The binder covered a mostly helical surface of a ferritin family protein from a Bacillota bacterium. This surface ran from the target's N-terminus along its first helix, took in a loop rich in valine, and continued along a neighboring helix, with aromatic and aliphatic patches bordered by charged side chains.

Target sequence: MGNILKFALQMELDGKNFYHKLALHVKDSSHKKALLSLANDEEKHYHQIKAMLETDLNKDLDTEQLVGLQNVFQEQVFVVDYEQLSIIEIYQLALRFEELSVLFYRELAANSMDKAVKTVFIQLSEEEEMHRLQIWQLIQLLNRPEEWYPYLDL

Starting binder, a 63-residue minibinder with two helices: QYEYFFAEIIDALAEAILEAKENGESTSEALDEKFETLLEVAGEVLSAIFEEDLDDDDDDDDD

The predicted pose of the binder on its target:
């Protein structure tokens, strides 16, 4: 239970930071706003999971295990130049991240024995699926700039 | 060992796109291939996490 929640917590933090980083590199205000909205949603998810973790783990939490998990990758340097990606490629990365998030939350829900935790993971998987669909629609629009999609404002 | 795990996945995908662009290869195919590989790794990490959380109370060797 505790390791599953910590893993989900890290996924949301990585997602928030990812979308915020992408927004910094995007000039178009509509795309920037869309990416910041996604970052805000990931931060909301982070706080939901953090609240579950603090409620369930404070009784017998082993702080040494938490420190060990946090230290494993601290020395890694991520040297990818995101400024070289086009806006389509940025959304293709986002699409893959959301696909992973949907699959991850579905697996967490399937393996959760606590009904309240399971319900939260199901809801999170559905929210990430909505993100996936929104990003997919943006990619379709960007691939067909001469065609009108009057029902899609973003 | 899980800190930055998803950030590393994202960076590996981005690197696959950039490498394909530099080599004149299909970025879509490179991304798809890399994602499938990384899904397998993610599945193995999840399995390990589930085993650690489930393995609390049945650790006795039989005699």
């Amino acid at each position: 239970m505790g390791n599953i929640l910590k893993f989900a917590l890290q996924m949301e933090l990585d997602g928030k930071n990812f979308y915020h980083k992408l927004a910094l590199h995007v000039k178009d205000s509509s795309h920037k706003k869309a990416l910041l909205s996604l970052a805000n949603d990931e931060e909301k998810h982070y706080h939901q999971i953090k609240a579950m973790l603090e409620t369930d783990l404070n009784k017998d939490l082993d702080t040494e295990q938490l420190v060990g998990l946090q230290n494993v990758f601290q020395e890694q340097v991520f040297v990818v130049d995101y400024e070289q990606l086009s806006i389509i490629e940025i959304y293709q990365l986002a699409l893959r991240f959301e696909e992973l998030s949907v699959l991850f939350y579905r697996e967490l829900a399937a393996n959760s024995m606590d009904k309240a935790v399971k319900t939260v993971f199901i809801q999170l998987s559905e929210e990430e699926e909505m993100h996936r669909l929104q990003i997919w629609q943006l990619i379709q629009l960007l691939n067909r700039p001469e065609e009108w999609y009057p029902y899609l404002d973003l | 060992q899980y800190e930055y795990f998803f950030a590393e996945i994202i960076d590996a995908l981005a690197e696959a796109i950039l490498e394909a662009k530099e080599n004149g290869e299909s970025t879509s195919e490179a991304l798809d291939e890399k994602f499938e590989t990384l899904l397998e790794v993610a599945g193995e990490v999840l399995s390990a996490i589930f085993e650690e959380d489930l393995d609390d109370d049945d650790d006795d060797d039989d005699d």

Every structure and binding effect described here was computed, not measured. Each step made replacements in the binder and was compared with the reference, the best design up to that point.

## Step 1: Q1M and I49V

When it came to Q1M and I49V, predicted binding stayed about where it was. Binder position 1 had no steady contact as either residue. In the second helix, the shorter Val49 still lay against the target's Ile4 and Phe7 but no longer reached Asn3. The starting design remained the reference.

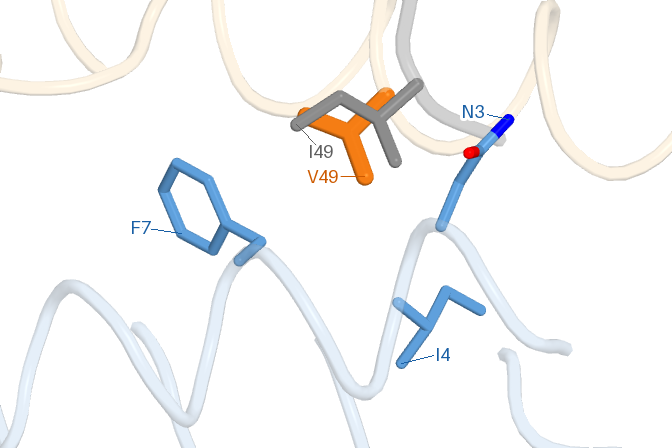
I49V beside the target's Asn3, Ile4 and Phe7, with the old side chain gray, the new one orange and target residues blue. These views use one predicted model apiece and draw its polar contacts as dashes; the text counts only contacts that most of the models share.

## Step 2: I10V

The I10V variant's affinity was estimated to be higher than the reference's. In the first helix, valine met the same target rings as isoleucine, Phe18 and Phe97, while the binder's Tyr4 lost contact with the target's Phe73. Both side chains suit an aromatic patch, and the contacts did not explain the gain. This variant became the reference.

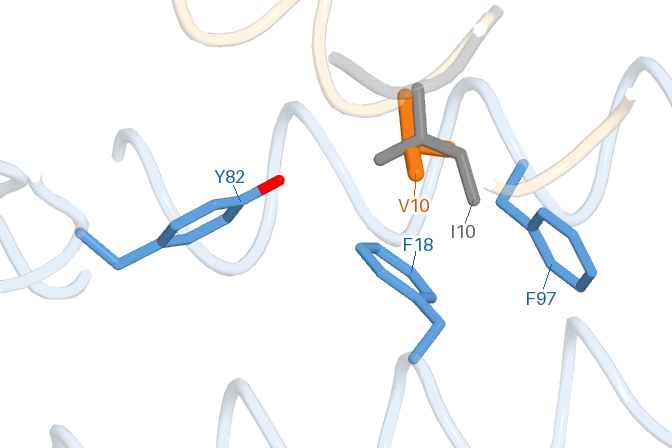
I10V with the target's Phe18, Tyr82 and Phe97.

## Step 3: Y2F and D53Q

Introducing Y2F and D53Q left the predicted affinity about the same. The ring at position 2, in the binder's opening loop, stayed on the target's Phe7. Asp53, in the second helix, had hydrogen-bonded to the backbone of the target's Met1 and Ile4; glutamine bonded to the backbone of Asn111 instead, perhaps compensating. Neither replacement was kept.

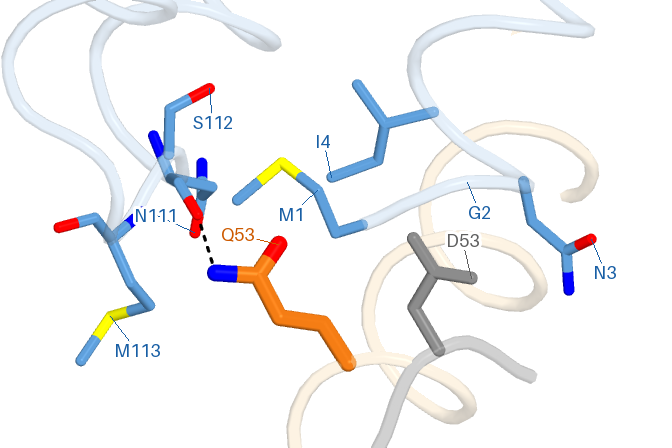
D53Q with the target's Met1 through Ile4 and Asn111 through Met113.

## Step 4: G43T and D53Q

The prediction for G43T with D53Q was affinity-neutral. Position 43, in the binder's second helix, made no steady contact before or after. This time Gln53 stayed at the target's Met1, bonding to its backbone but losing the bond to Ile4. The reference was unchanged.

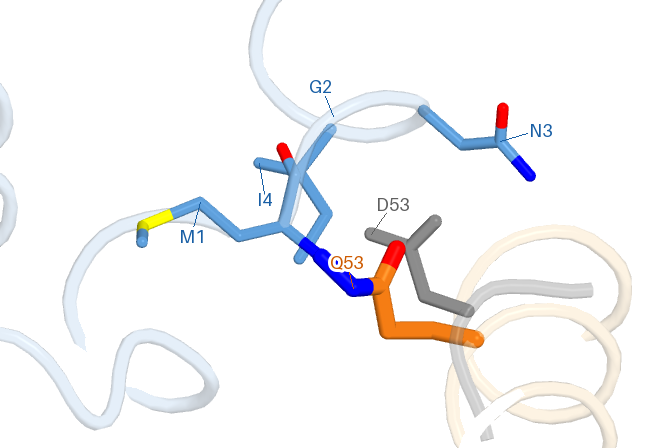
D53Q beside the target's Met1, Gly2, Asn3 and Ile4.

## Step 5: E52M and D53I

E52M and D53I, placed in the reference, seemed inconsequential for predicted binding. The binder gave up hydrogen bonds to the target's Asn3 and N-terminal backbone. In exchange, Met52 rested on the target's Gln65 and Ile53 on its Ile4, so nonpolar contact may have offset the loss. The pair was not carried forward.

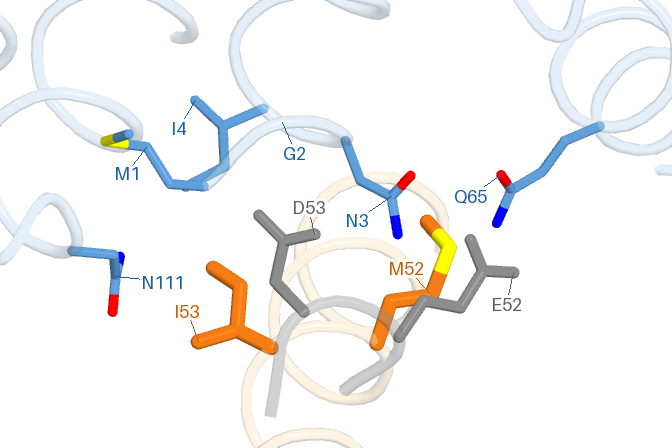
D53I and E52M with the target's Met1 through Ile4, Gln65 and Asn111.

## Step 6: V45K and F50Y

As for V45K and F50Y, both in the second helix, predicted binding got better. Lys45 lay on the target's Phe7 as valine had, presumably through its hydrocarbon stem. Tyr50 kept the target's Ile4 and Asn111 but left Leu108. Farther away, the binder's Tyr2, Tyr4 and Ala7 gained contact with the target's Lys6, Val77 and Asp14, respectively, suggesting a subtle reseating. Neither replacement could be credited alone, and both entered the reference.

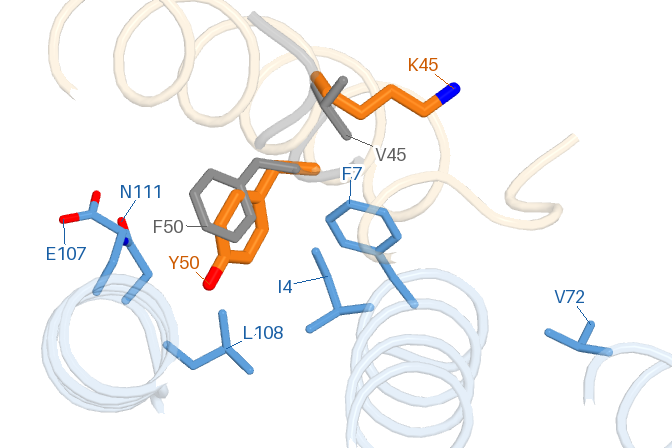
F50Y and V45K with the target's Ile4, Phe7, Val72, Glu107, Leu108 and Asn111.

## Step 7: I49V and D53N

The affinity of the variant with I49V and D53N was estimated to be lower than the reference's. Val49 retained isoleucine's partners. Asp53 had been bonding to the backbone of the target's Met1, Asn3 and Ile4 and to the Asn3 side chain, whereas asparagine kept only the Met1 bond. A carboxylate suits the exposed backbone NH groups at the start of a helix, so its loss was the likelier cause. The reference stood.

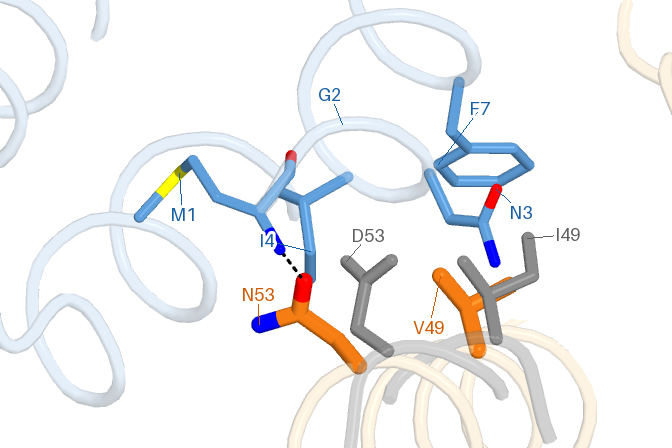
D53N and I49V with the target's Met1 through Ile4 and Phe7.

## Step 8: F6K and K21Y

Introducing F6K and K21Y lowered the predicted affinity sharply, and the binder could no longer be placed reliably. Both positions lay in the first helix. Phe6 had nestled among the target's Phe7, Met11, Asp14, Leu100 and Phe104, a largely nonpolar site ill suited to lysine. Lys21 had formed a salt bridge with the target's Glu89, which tyrosine cannot do. Either loss could have mattered, and both replacements were dropped.

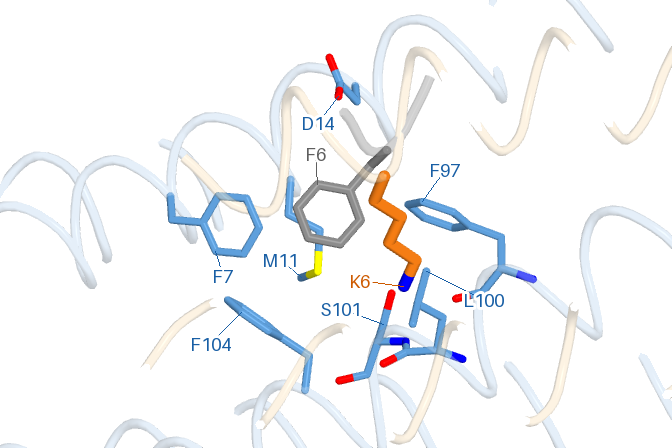
F6K, with the variant laid onto the earlier design's pose, among the target's Phe7, Met11, Asp14, Leu100 and Phe104.

## Step 9: D53H

The prediction for D53H was strongly affinity-reducing. Histidine touched the target's Met1 and Ile4 but kept only the backbone hydrogen bond to Met1, and the binder's Leu46 came off the target's Phe7. The ring probably fitted this helix end poorly, although the contacts, much like asparagine's, did not explain the size of the drop. Asp53 stayed.

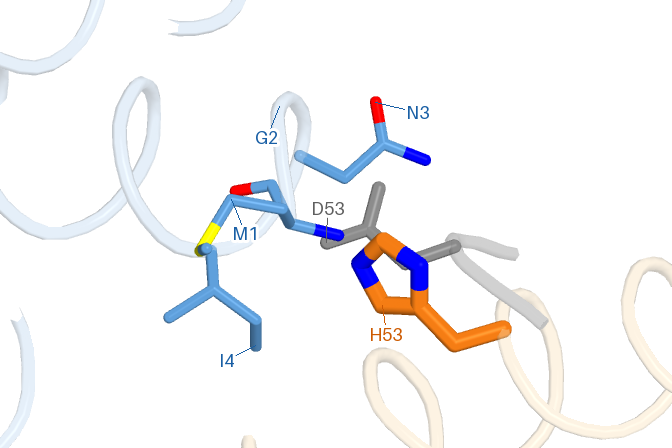
D53H beside the target's Met1, Gly2, Asn3 and Ile4.

## Step 10: D11V and E15Y

D11V and E15Y, in the first helix, seemed unfavorable to predicted binding. Asp11 had hydrogen-bonded to the target's Tyr82 and to the loop backbone at Val79 and Val80. Valine offered only nonpolar contact, with the target's Phe73, Phe78 and Val80. Tyr15 engaged the loop more than glutamate had, even bonding to the Val79 backbone, but apparently the pair did not make up for the lost bonds. Both were discarded.

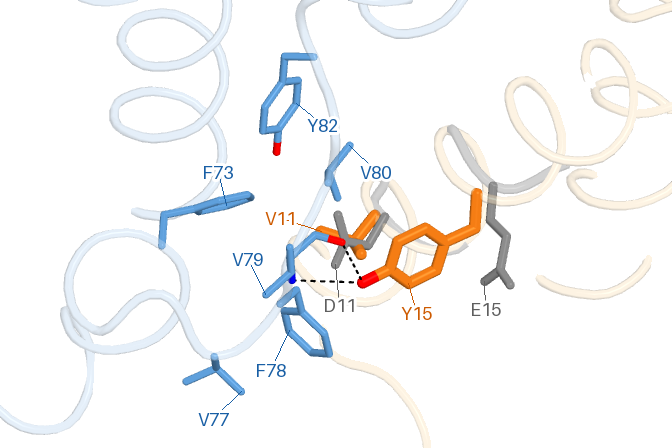
D11V and E15Y with the target's Phe73, Val77 through Val80 and Tyr82.

## Step 11: D32S and L39K

When it came to D32S and L39K, in the second helix, predicted binding hardly moved. Ser32 traded a salt bridge with the target's Arg96 for a hydrogen bond, and Lys39 leaned on the target's Leu103 as leucine had. Keeping both partners may have been enough. The reference did not change.

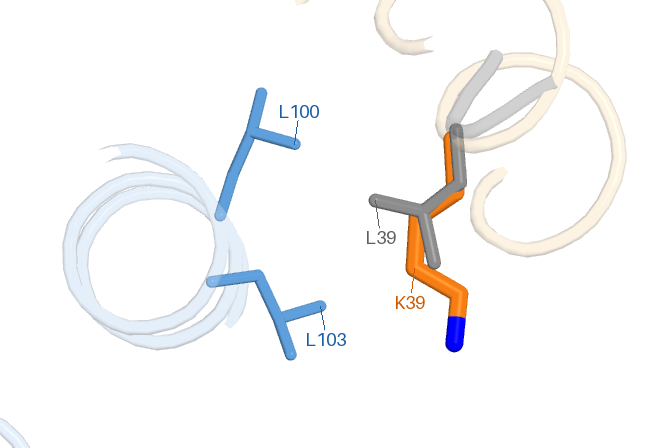
L39K beside the target's Leu100 and Leu103.

## Step 12: L13I

The L13I variant's affinity was estimated to be far below the reference's. Both isomers touched the target's Leu93, but the binder's Ala7 lost its packing on the target's Asp14, and its Leu46 left the target's Phe7. Branching next to the backbone may have disturbed the first helix and shifted these distant contacts. Leu13 was retained.

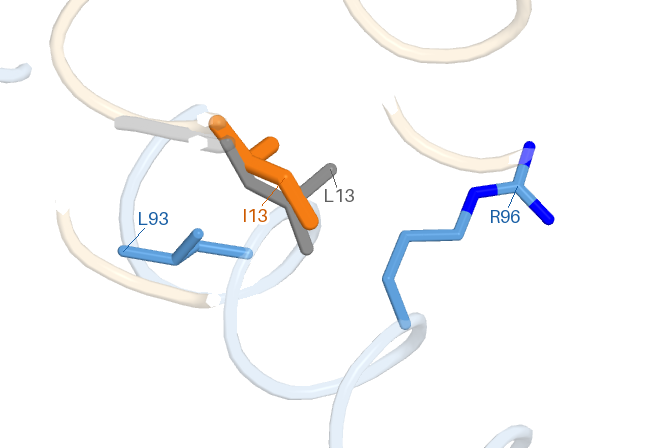
L13I with the target's Leu93 and Arg96.

## Step 13: A7V and I17K

Introducing A7V and I17K into the first helix greatly lowered the predicted affinity. Ala7 had fitted against the target's Asp14, Val77 and Phe78, with a backbone hydrogen bond to Asp14; the bulkier valine kept only Phe78. Lys17 gained a hydrogen bond to the target's Gln92 but lost isoleucine's contact with Leu85. Crowding and lost nonpolar contact were both plausible causes, and neither replacement was kept.

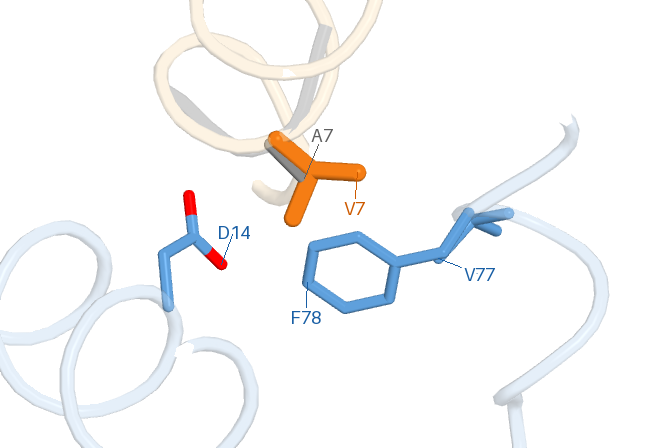
A7V with the target's Asp14, Val77 and Phe78.

## Step 14: Y2F

The prediction for Y2F alone was affinity-neutral. The ring stayed on the target's Phe7 and exchanged Lys6 for Asn3, suggesting that the hydroxyl contributed little. The reference kept tyrosine.

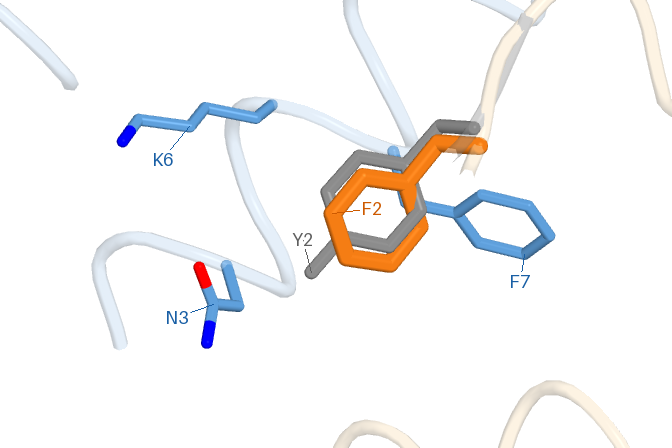
Y2F with the target's Asn3, Lys6 and Phe7.

## Step 15: I49M and D56N

I49M and D56N, in the second helix, seemed highly unfavorable to predicted binding. Met49 still met the target's Ile4 and Phe7 but not Asn3, and Asn56 lost the hydrogen bond that aspartate had made to that same asparagine. Valine at 49 had lost this contact without apparent cost in step 1, so the cause may have been methionine's shape or the missing Asp56. The pair was set aside.

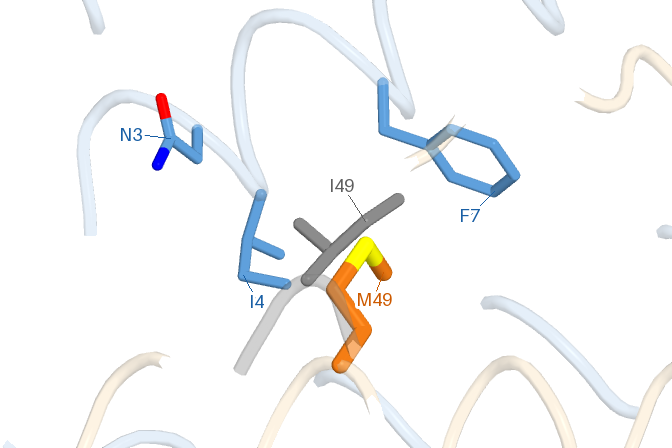
I49M beside the target's Asn3, Ile4 and Phe7.

## Step 16: V10M and E52M

As for V10M and E52M, predicted binding improved. Met10 kept the target's Phe18 and Phe97 and reached Leu93 in place of Phe78. Met52 settled on the target's Asn3, which glutamate had by then only grazed. Flexible nonpolar side chains may have fitted these spots better, though their separate contributions were unknown. Both joined the reference.

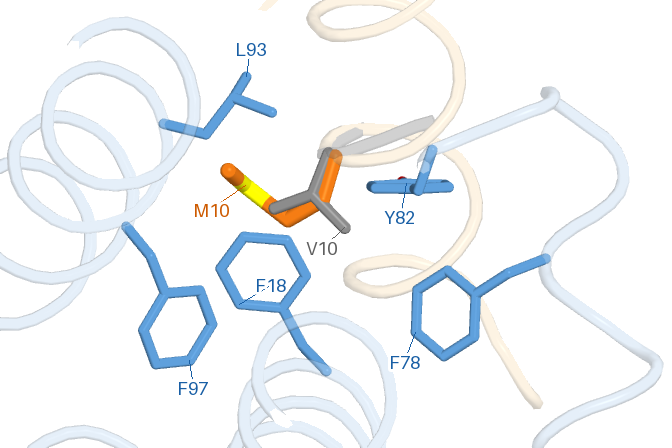
V10M among the target's Phe18, Phe78, Tyr82, Leu93 and Phe97.

## Step 17: D53Q

The D53Q variant's affinity was estimated to be lower than the reference's. Glutamine held on to the target's Met1 but lost the bonds to Asn3 and Ile4. This replacement had been tolerated in the pairs of steps 3 and 4, when Asp53 had a sparser hydrogen-bond network and perhaps less to lose. Aspartate stayed.

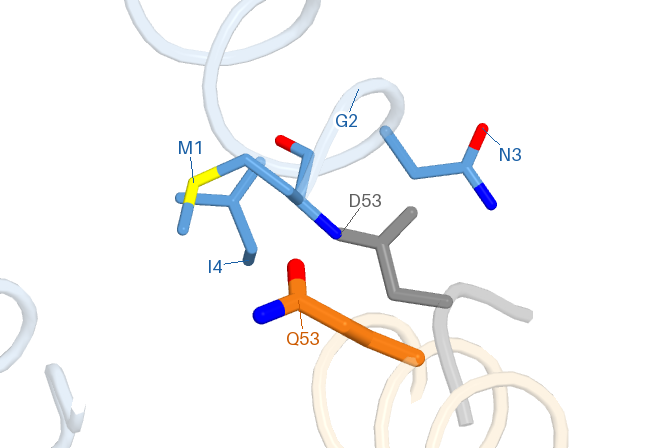
D53Q beside the target's Met1, Gly2, Asn3 and Ile4.

## Step 18: Y2F and Y4G

Introducing Y2F and Y4G kept the predicted affinity about level. Phe2 retained the target's Lys6, Phe7 and Gln10 and added Asn3. Gly4 gave up tyrosine's contact with the target's Val77 and only brushed Gln10 and Asp14, suggesting that this loop ring was dispensable. Neither replacement was adopted.

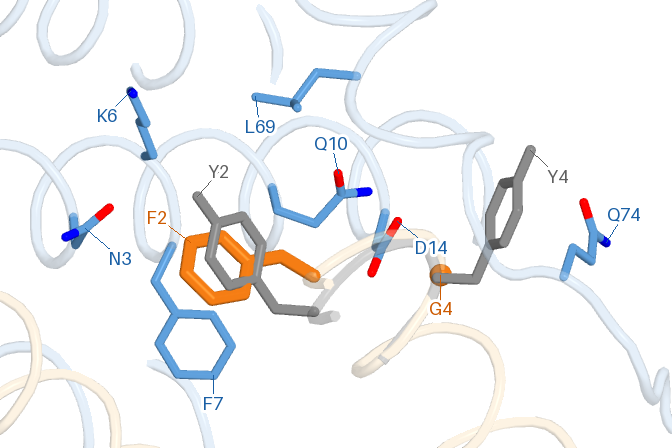
Y2F and Y4G with the target's Asn3, Lys6, Phe7, Gln10, Asp14, Leu69 and Gln74.

## What the target favored

The best design came from step 16 and differed from the start by I10M, V45K, F50Y and E52M. It was predicted to bind far better than the start, with a confidently modelled interface.

Final binder: QYEYFFAEIMDALAEAILEAKENGESTSEALDEKFETLLEVAGEKLSAIYEMDLDDDDDDDDD

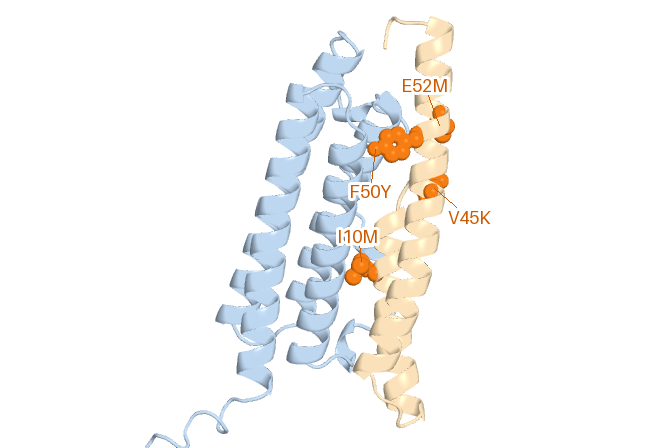
The whole final complex, with the target pale blue, the binder pale orange and the side chains that differ from the start as orange spheres.

The predictions favored a closely fitted, largely nonpolar first helix in the binder: aromatic Phe6 in the site around the target's Phe7 and Phe104, small Ala7 by its Asp14, methionine at 10 on its Phe18 and Phe97, Leu13 by its Leu93, and Ile17 on its Leu85. In the second helix, they favored Lys45 with Tyr50, and the binder's Leu46 and Ile49 completed the cover over the target's Phe7.

The favored polar anchors were the binder's Asp11 at the target's Val79–Tyr82 loop, Lys21 at its Glu89, and Asp53 and Asp56 at its N-terminus. Of these, only Asp53 was tested alone, and the evidence for Phe6, Ala7 and Ile17 also came from pairs. Binder positions 1, 2, 4, 32, 39 and 43 tolerated the replacements tried. The predictions argued against isoleucine at 13, against replacing Asp53 once its hydrogen-bond network had formed, and against pairs that put lysine at 6 or 17, added bulk at 7, or removed the other polar anchors.